# PemK-like protein from Corynebacterium: a minibinder, substitution by substitution

The target is a PemK-like protein from Corynebacterium, and the binder is a 90-residue minibinder.

Target sequence: MIRSWRAHDGATNEPPHAKHRLDRRRRDTSALDQGLDLLNERLGNTSEKLSDLPVAHIEVIPTATMSRNIFYAPDMDGQAESGEVVWFSPPTDPPQERSMLVVGRDRHEVLGLLISANENHTDDEDWLPIGSGEWQASGTPCWVRLDKVLSIPEDNVRRRGTLFPPRRFERIADSLRKRFDWS

Starting binder sequence: KKKKKKKTKKKIKKLKKKLKKQEKKLKKLLKKYKDRKKEFKIILFALSAVKRAQSRLELMELLEIDDEGSINNLDKKVTDIAIAVYKALQ

Here is the predicted structure of the unmutated complex.
Amino acid sequence: MIRSWRAHDGATNEPPHAKHRLDRRRRDTSALDQGLDLLNERLGNTSEKLSDLPVAHIEVIPTATMSRNIFYAPDMDGQAESGEVVWFSPPTDPPQERSMLVVGRDRHEVLGLLISANENHTDDEDWLPIGSGEWQASGTPCWVRLDKVLSIPEDNVRRRGTLFPPRRFERIADSLRKRFDWS
Amino acid sequence: KKKKKKKTKKKIKKLKKKLKKQEKKLKKLLKKYKDRKKEFKIILFALSAVKRAQSRLELMELLEIDDEGSINNLDKKVTDIAIAVYKALQ
Repeated sequence: MIRSWRAHDGATNEPPHAKHRLDRRRRDTSALDQGLDLLNERLGNTSEKLSDLPVAHIEVIPTATMSRNIFYAPDMDGQAESGEVVWFSPPTDPPQERSMLVVGRDRHEVLGLLISANENHTDDEDWLPIGSGEWQASGTPCWVRLDKVLSIPEDNVRRRGTLFPPRRFERIADSLRKRFDWS
Repeated sequence: KKKKKKKTKKKIKKLKKKLKKQEKKLKKLLKKYKDRKKEFKIILFALSAVKRAQSRLELMELLEIDDEGSINNLDKKVTDIAIAVYKALQ
């Protein structure tokens, strides 16, 4: 049923709505620079303008505060859903592309767990080993961060049709249920 | 390379503490200046900027950013907030 929600039907729909959700996050990163600009302007300082810096579109949220039902359903409605791997570009220098495992949605926000190939995570209880897969081109074993959820606007994630293996997903889901009161 | 990573993690930890101290100080200043309209607004802007810096630092830590320049840039912005508040309250 009706997955064309993102169909561009009018000039006033997606931009205003995306502005409201993205504006909270853009404001947080952009507003640091805007706040500094405003403070310096009121003080008469000639500091460089900071508001042109890239806006972070990513919120980091404690997993325990986001408890919800979790189940494997990557093809449910044609959108990025739990069990799909997606990519995004964090506001870093140099630029990088990272992947995350989708574990849910909140309206137009995609919720995911960060995937990392950093071998130092082997001894870190916050990182669960997930093996190798399409989420890392080199085939290097990876980990997923359990105690932090990334919330990213759906327009800022890139989909490649990568499905996380169901059995490994269920182990992650079990960890979320046991450790963070998900259901 | 590993020594740089430890130094970067230490800088992030110090910056987190610095931001927490600034947030606490600004909240106290809000109470002190609640009847001083101009100063109150400036302190509100500064508190908002501190909270945004905390969010940016949390993201940098999660993504394992070990670029010292990026951390130093953020640290400079945090220092600028403190200077701006100091100047505004003189």

Every structure and binding effect below was computed; nothing here was measured.

## The far end of helix 2, the loop after it, and the tail of helix 3

The first mutant carried R56K/E64D. Applied to this binder, the pair was predicted to be neutral for binding the target, so the reference (the best design so far, here the starting one) stayed as it was. Binder R56, in helix 2, only grazed target P91, and K56 did the same. Binder E64 sits in the loop between helices 2 and 3, where it hydrogen-bonded to target S116, N118 and H121. D64 kept all three bonds and also touched target W127, although the overall pose changed. Both swaps preserved charge, which probably explains why so little was lost.

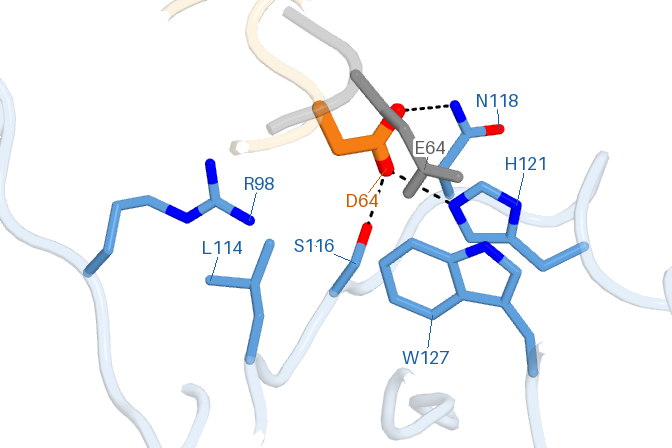
E64D, with the old binder (gray side chain) laid onto the new pose (orange side chain), near target S116, N118, H121 and W127 (blue). Each close-up shows one of several predicted models, with close polar atoms joined by dashes; the description keeps to bonds found in a majority of the models.

Next came K87R, near the end of helix 3. It was predicted to leave the binder an equally good one, and the reference was kept. Binder K87 had rested against target L43, while R87 made no lasting contact with the target. The positive charge was the same before and after, and the lost contact was probably a minor one.

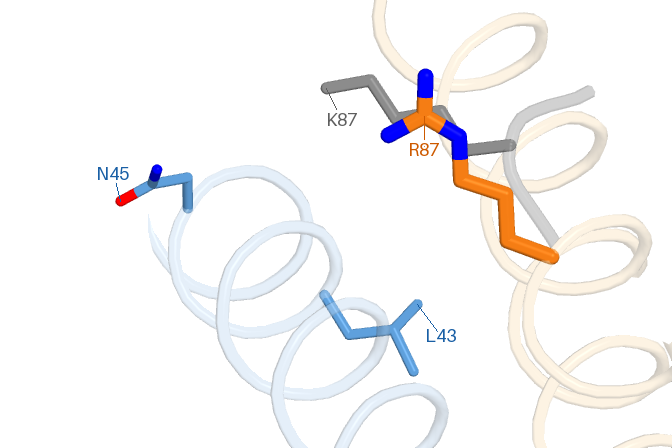
K87R, with target L43 and N45 drawn.

The third mutant combined R56E/L59M, both in helix 2. The predicted binding call was heavily weakened relative to the reference, and neither substitution was carried forward. Before the change, binder L59 packed against target I58, V60 and P91, while R56 made its slight contact with P91. Afterwards the model gave no binding arrangement that could be trusted, so there are no new contacts to read. R56E reversed a charge and L59M swapped one nonpolar side chain for another, but the pair was tested together and the blame can't be divided.

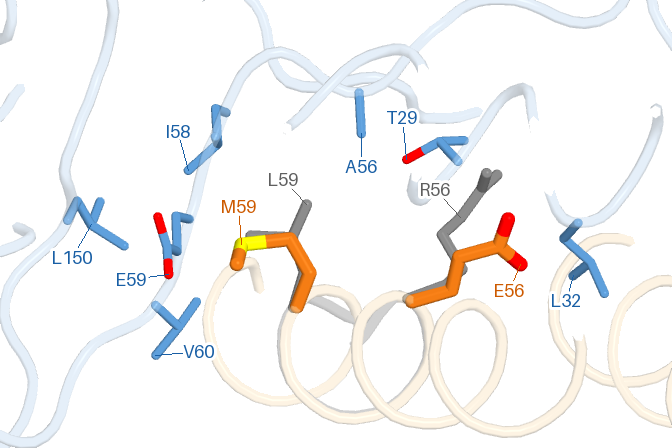
R56E and L59M, with the variant laid onto the earlier design's pose, near target A56, I58 and V60.

## Position 60 in helix 2 and position 77 in helix 3

M60Y/K77H followed. Introduced into this binder, the pair was predicted to improve binding to the target by a large margin, and this mutant became the new reference. Binder M60 had made no steady contact. Y60 packed on target P91 and T92, and its side chain hydrogen-bonded to the backbone of P91. In helix 3, K77 had packed on target L53, and H77 touched both D52 and L53. The pose shifted too: at the other end of helix 2, binder K38 now packed on target L38, E39 formed a salt bridge with R42, and K41 hydrogen-bonded to Q34, while I65 let go of T92. Tyrosine offers both an aromatic ring and a polar group, which probably suits the P91 patch, but this mutant alone can't separate Y60 from H77.

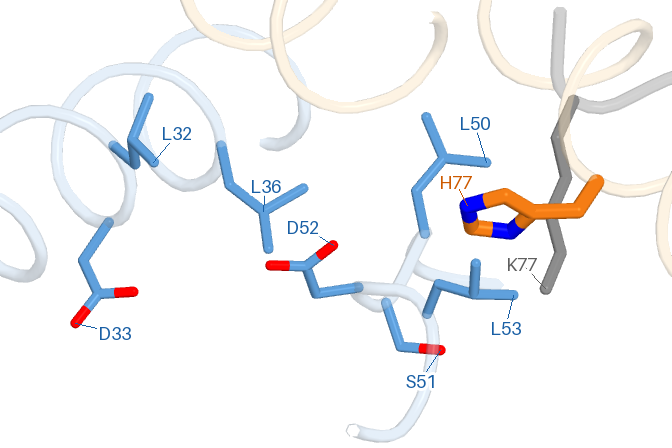
K77H, with target L50, S51, D52 and L53 among the residues drawn.

## The start of helix 2 and the helix 3 residue A84

With I42L, tested against that new reference, recognition of the target was predicted to be intact, and the reference didn't change. Binder I42 sits in helix 2 against target L38, L39 and R42, and L42 touched the same three. The salt bridge between binder E39 and target R42 disappeared in this model. Isoleucine and leucine are both nonpolar and similar in size, so the near-tie is unsurprising.

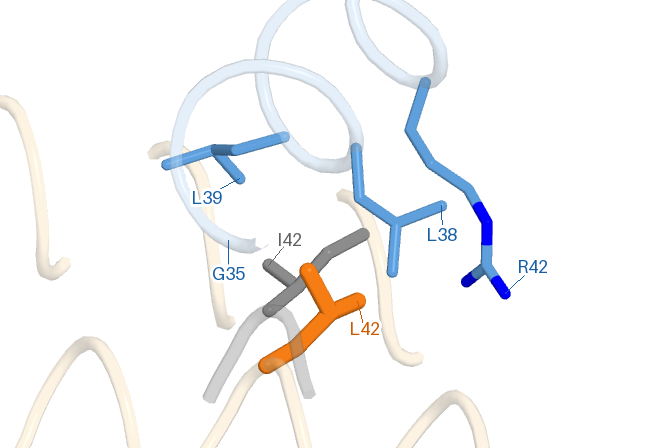
I42L, with target G35, L38, L39 and R42 drawn.

K38L/A84E came next. With these two substitutions, the complex was predicted to stay about as intact as before, and the reference was retained. Binder K38, early in helix 2, packed on target L38, and L38 in the binder did likewise. In helix 3, binder A84 packed on target L39 and L43. E84 kept both contacts and added L50. The preserved contacts fit the flat result, though two opposing small effects could also hide in it.

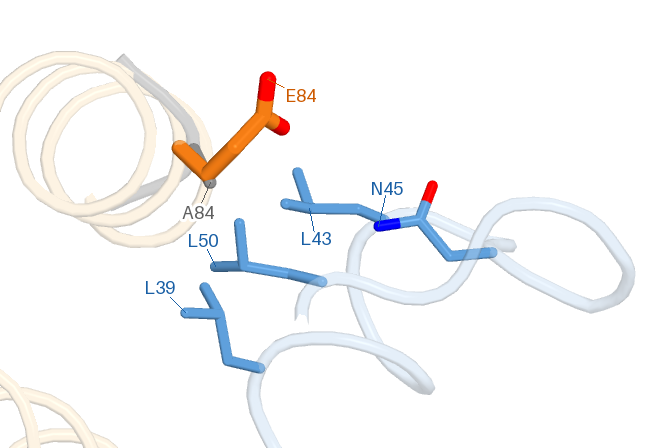
A84E, with target L39, L43, N45 and L50 drawn.

## Along helix 2, from E39 to R56

Applied to this binder, E39L/R56K was predicted to be detrimental to binding the target, and it was dropped. Binder E39 had packed on target R42 and formed a salt bridge with it. L39 packed on target L32 instead. In the reference, R56 packed on target L53, A56 and P91 and its side chain hydrogen-bonded to the backbone of P54; K56 kept only P91. The pose shifted, and binder K41 lost its contacts with target Q34 and L38. Removing a negative charge that faced an arginine probably contributed, but R56K was changed at the same time.

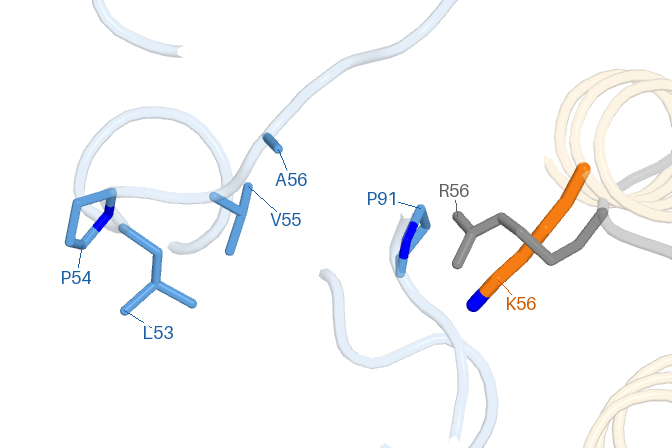
R56K, with target L53, P54, V55, A56 and P91 drawn.

F45A/R56L was predicted to leave the binder about equally good, so the reference held. Binder F45, in helix 2, had packed on target G35, L36, L39 and D52, and A45 retained only G35. L56 again kept P91 and lost the other contacts of R56. Nearby, binder S48, L59 and V85 each lost a target contact as well. The contacts don't explain why such a trimmed interface should hold level.

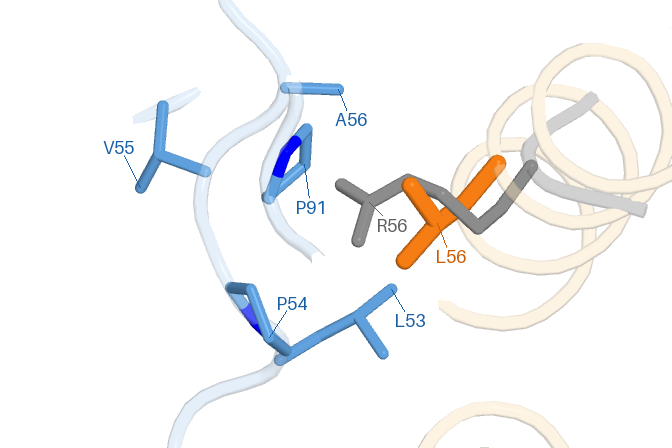
R56L, with target L53, P54, V55, A56 and P91 drawn.

For R52Y, the predicted binding call was essentially unchanged relative to the reference, which stayed in place. Binder R52, in helix 2, had a salt bridge with target D52. Y52 had no steady contact at all, the pose shifted, and H77 also lost its contact with D52. The salt bridge probably added little overall in this model.

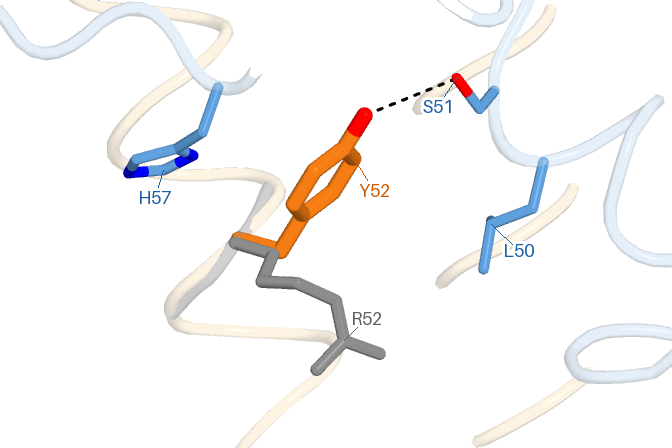
R52Y, with the old binder laid onto the new pose, near target L50, S51 and H57.

I42V went back to a position already tried. Introduced into this binder, it was predicted to have no real effect on binding to the target, and it wasn't carried forward. V42 still packed on target L38 and L39 but no longer reached R42. Valine is smaller than isoleucine but just as nonpolar, which seems to be enough here.

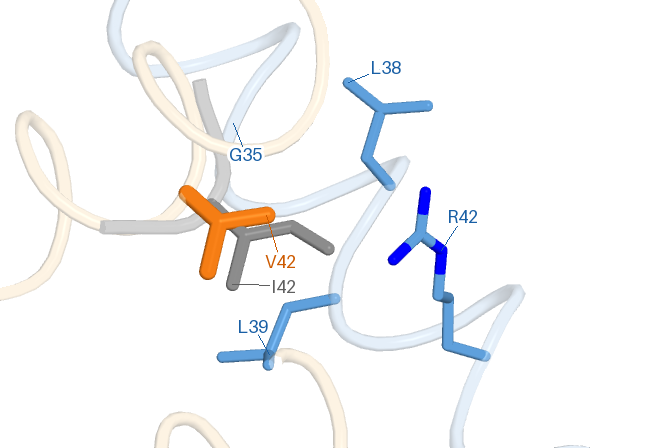
I42V, with target G35, L38, L39 and R42 drawn.

In the R56Q mutant, this time with nothing else altered, recognition of the target was again predicted to be intact, and the reference remained. Q56 kept its packing on target P91 but lost L53, A56 and the bond to the backbone of P54. Elsewhere, binder R52 gained V55, while E64 lost its bond to H121. A positive charge at position 56 is probably not essential.

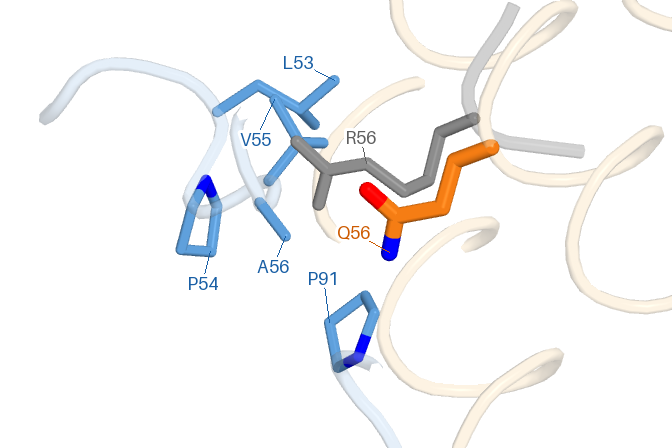
R56Q, with target L53, P54, V55, A56 and P91 drawn.

## The loop after helix 2, and position 60 again

The next mutant carried E64Y/G69Y. With both in place, the complex was predicted to weaken, and the reference was kept. In the reference, binder E64 hydrogen-bonded to target N118 and H121. Y64 instead packed on target T92, with its side chain bonded to the backbone of D93, in a different pose. Position 69, in helix 3, had no steady target contact with either residue. Losing a charged side chain beside polar partners probably hurt, but G69Y can't be cleared, since it may have affected the fold or the pose.

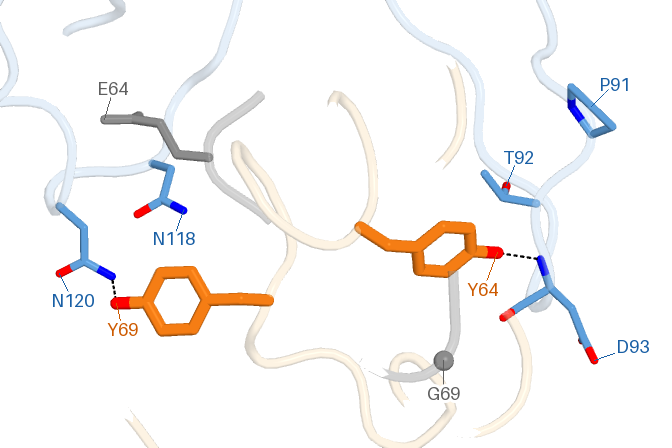
E64Y and G69Y, with the old binder laid onto the new pose, near target P91, T92, D93 and N118.

Applied to this binder, Y60G was predicted to be severely detrimental to binding the target, so Y60 stayed. The tyrosine's packing on target P91 and T92 and its bond to the backbone of P91 all vanished, G60 had no steady contact, and the pose changed. H77 was still present, so this loss belongs to position 60. Glycine has no side chain to replace those contacts; it also tends to loosen helices, so the size of the drop may not be due to the contacts alone.

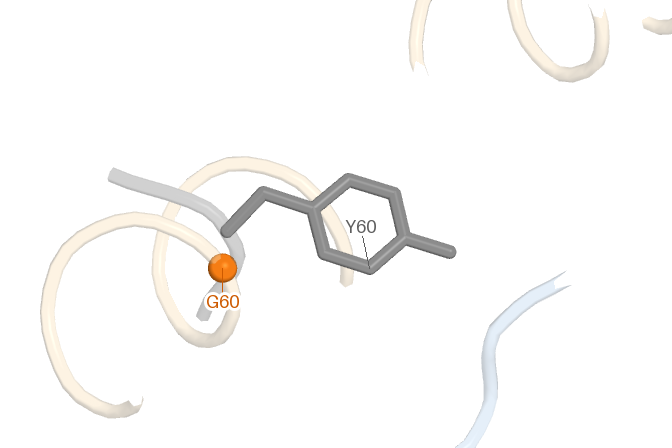
Y60G, with the old binder laid onto the new pose; no target residue is close enough to be drawn.

## Helix 2 against target A31 to R42, and position 62

K41L was predicted to leave the binder a stronger one, and it became the new reference. Binder K41, in helix 2, had packed on target Q34 and L38 and hydrogen-bonded to Q34. L41 gave up that bond, kept both packing contacts and added A31. A nonpolar side chain probably suits the A31 and L38 surface better than a charged one.

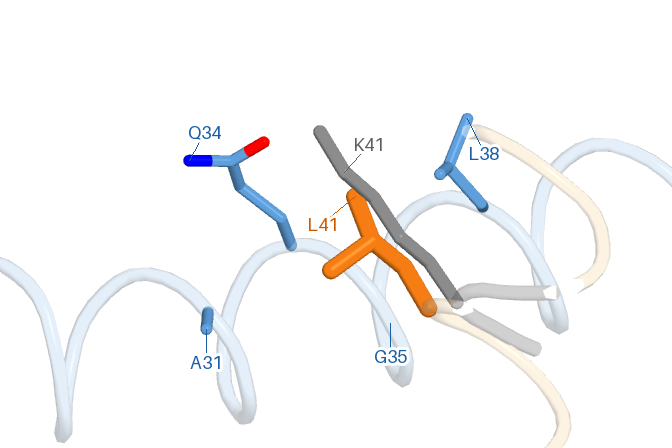
K41L, with target A31, Q34, G35 and L38 drawn.

For L44Y, the predicted binding call was about unchanged relative to the reference, which was kept. Binder L44, in helix 2, packed on target L32. Y44 packed on L32 and A31, and neighbouring F45 picked up L32 too. The added contacts brought no clear predicted gain, and the contacts don't say why.

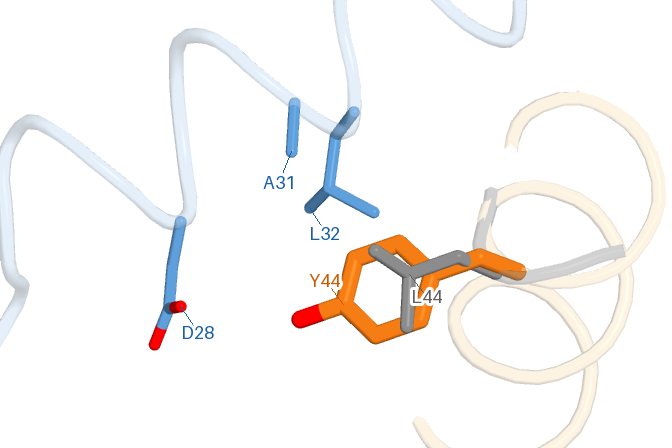
L44Y, with target D28, A31 and L32 drawn.

Introduced into this binder, L62V was predicted to improve binding to the target, and it was carried forward. Binder L62, near the end of helix 2, had packed on target V60, L114, R145, K148 and L150, while V62 kept only V60. Binder E58 also lost its salt bridge with target K148. In return, binder L63 gained F88 and L150, and the backbone of E64 bonded to R98. The contact list doesn't settle why this came out ahead; the smaller side chain may have let its neighbours settle better.

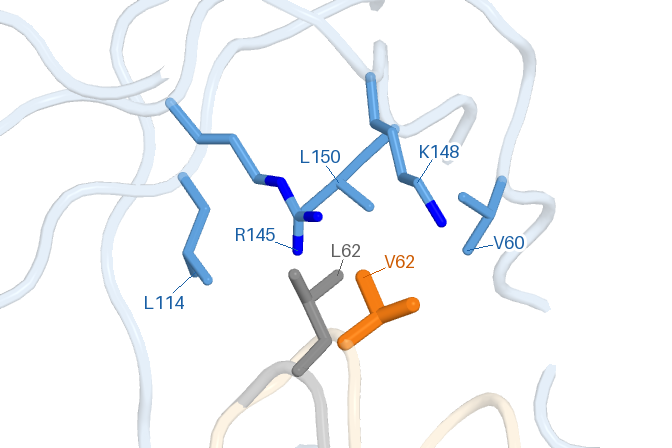
L62V, with target V60, L114, R145, K148 and L150 drawn.

In the K38E/A49L mutant, recognition of the target was predicted to be better, and this became the new reference. Binder K38 had packed on target L38; E38 kept that contact and added a salt bridge with R42. Binder A49, also in helix 2, had grazed D52, while L49 packed on L53. Opposite charges at 38 and R42 probably helped, but the two substitutions arrived together and share the credit.

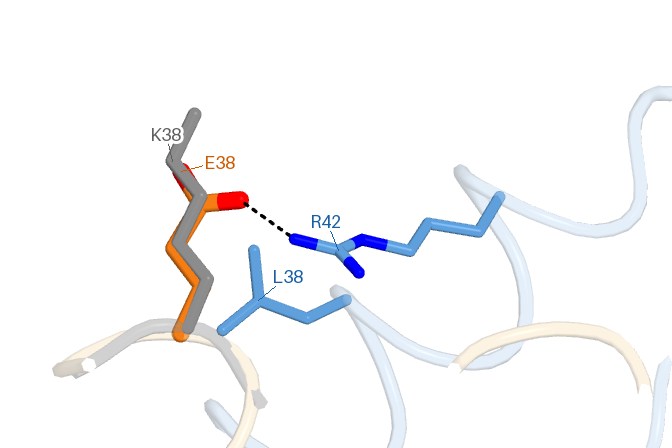
K38E, with target L38 and R42 drawn.

E38W then tested that position alone, with L49 in place. With tryptophan there, the complex was predicted to weaken, and E38 was kept. W38 still packed on target R42 but lost the salt bridge and the contact with L38. Binder L41 also lost A31 and L38. Tryptophan is bulky and uncharged, so it probably couldn't make up for the missing charge pairing.

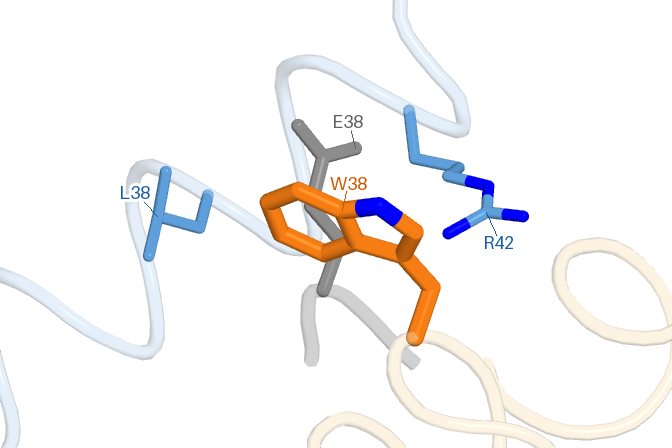
E38W, with target L38 and R42 drawn.

The best design overall was therefore the K38E/A49L mutant, which also carries M60Y, K77H, K41L and L62V. It was predicted to bind far better than the starting design.

Final binder sequence: KKKKKKKTKKKIKKLKKKLKKQEKKLKKLLKKYKDRKEEFLIILFALSLVKRAQSRLELYEVLEIDDEGSINNLDKHVTDIAIAVYKALQ

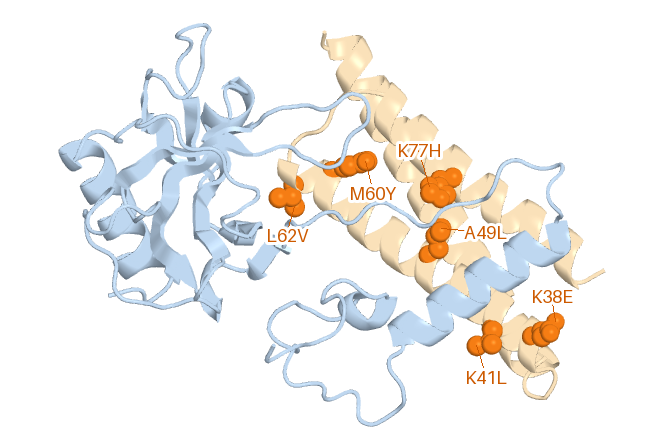
The whole final complex, with the target in pale blue, the binder in pale orange and the side chains that differ from the start as orange spheres.

## What this target wants from a binder

The predictions favor a helix 2 that lies nonpolar side chains along target A31 to L39 and places negative charge near target R42. Leucine at 41 was the clearest single gain there. Position 42 accepted isoleucine, leucine or valine, so it seems to need only a medium-sized nonpolar residue. Glutamate at 38 was favored over tryptophan. E39 also faces R42, and replacing it with leucine went badly alongside R56K, yet its salt bridge vanished in the I42L model without a predicted cost.

At the other end of helix 2, tyrosine at 60 is the residue to protect, packing on P91 and bonding to its backbone; glycine there was strongly disfavored. Valine was favored over leucine at 62. L59 and L63 supply nonpolar packing in the final model, but L63 was never varied and L59 only together with R56E. In the loop, an acid at 64 suits polar S116 and H121: aspartate was tolerated, while tyrosine did poorly in company with G69Y.

Other positions look forgiving. R52, R56 and K87 each lost contacts without a clear predicted penalty, and F45A passed alongside R56L. The one glutamate tried at 56 came with L59M in a mutant that failed badly, so it's best avoided until tested alone. H77 and L49 sit well against L53, but each arrived with a partner, so their own value remains open. More contacts did not reliably mean better predicted binding, as L44Y and L62V both showed.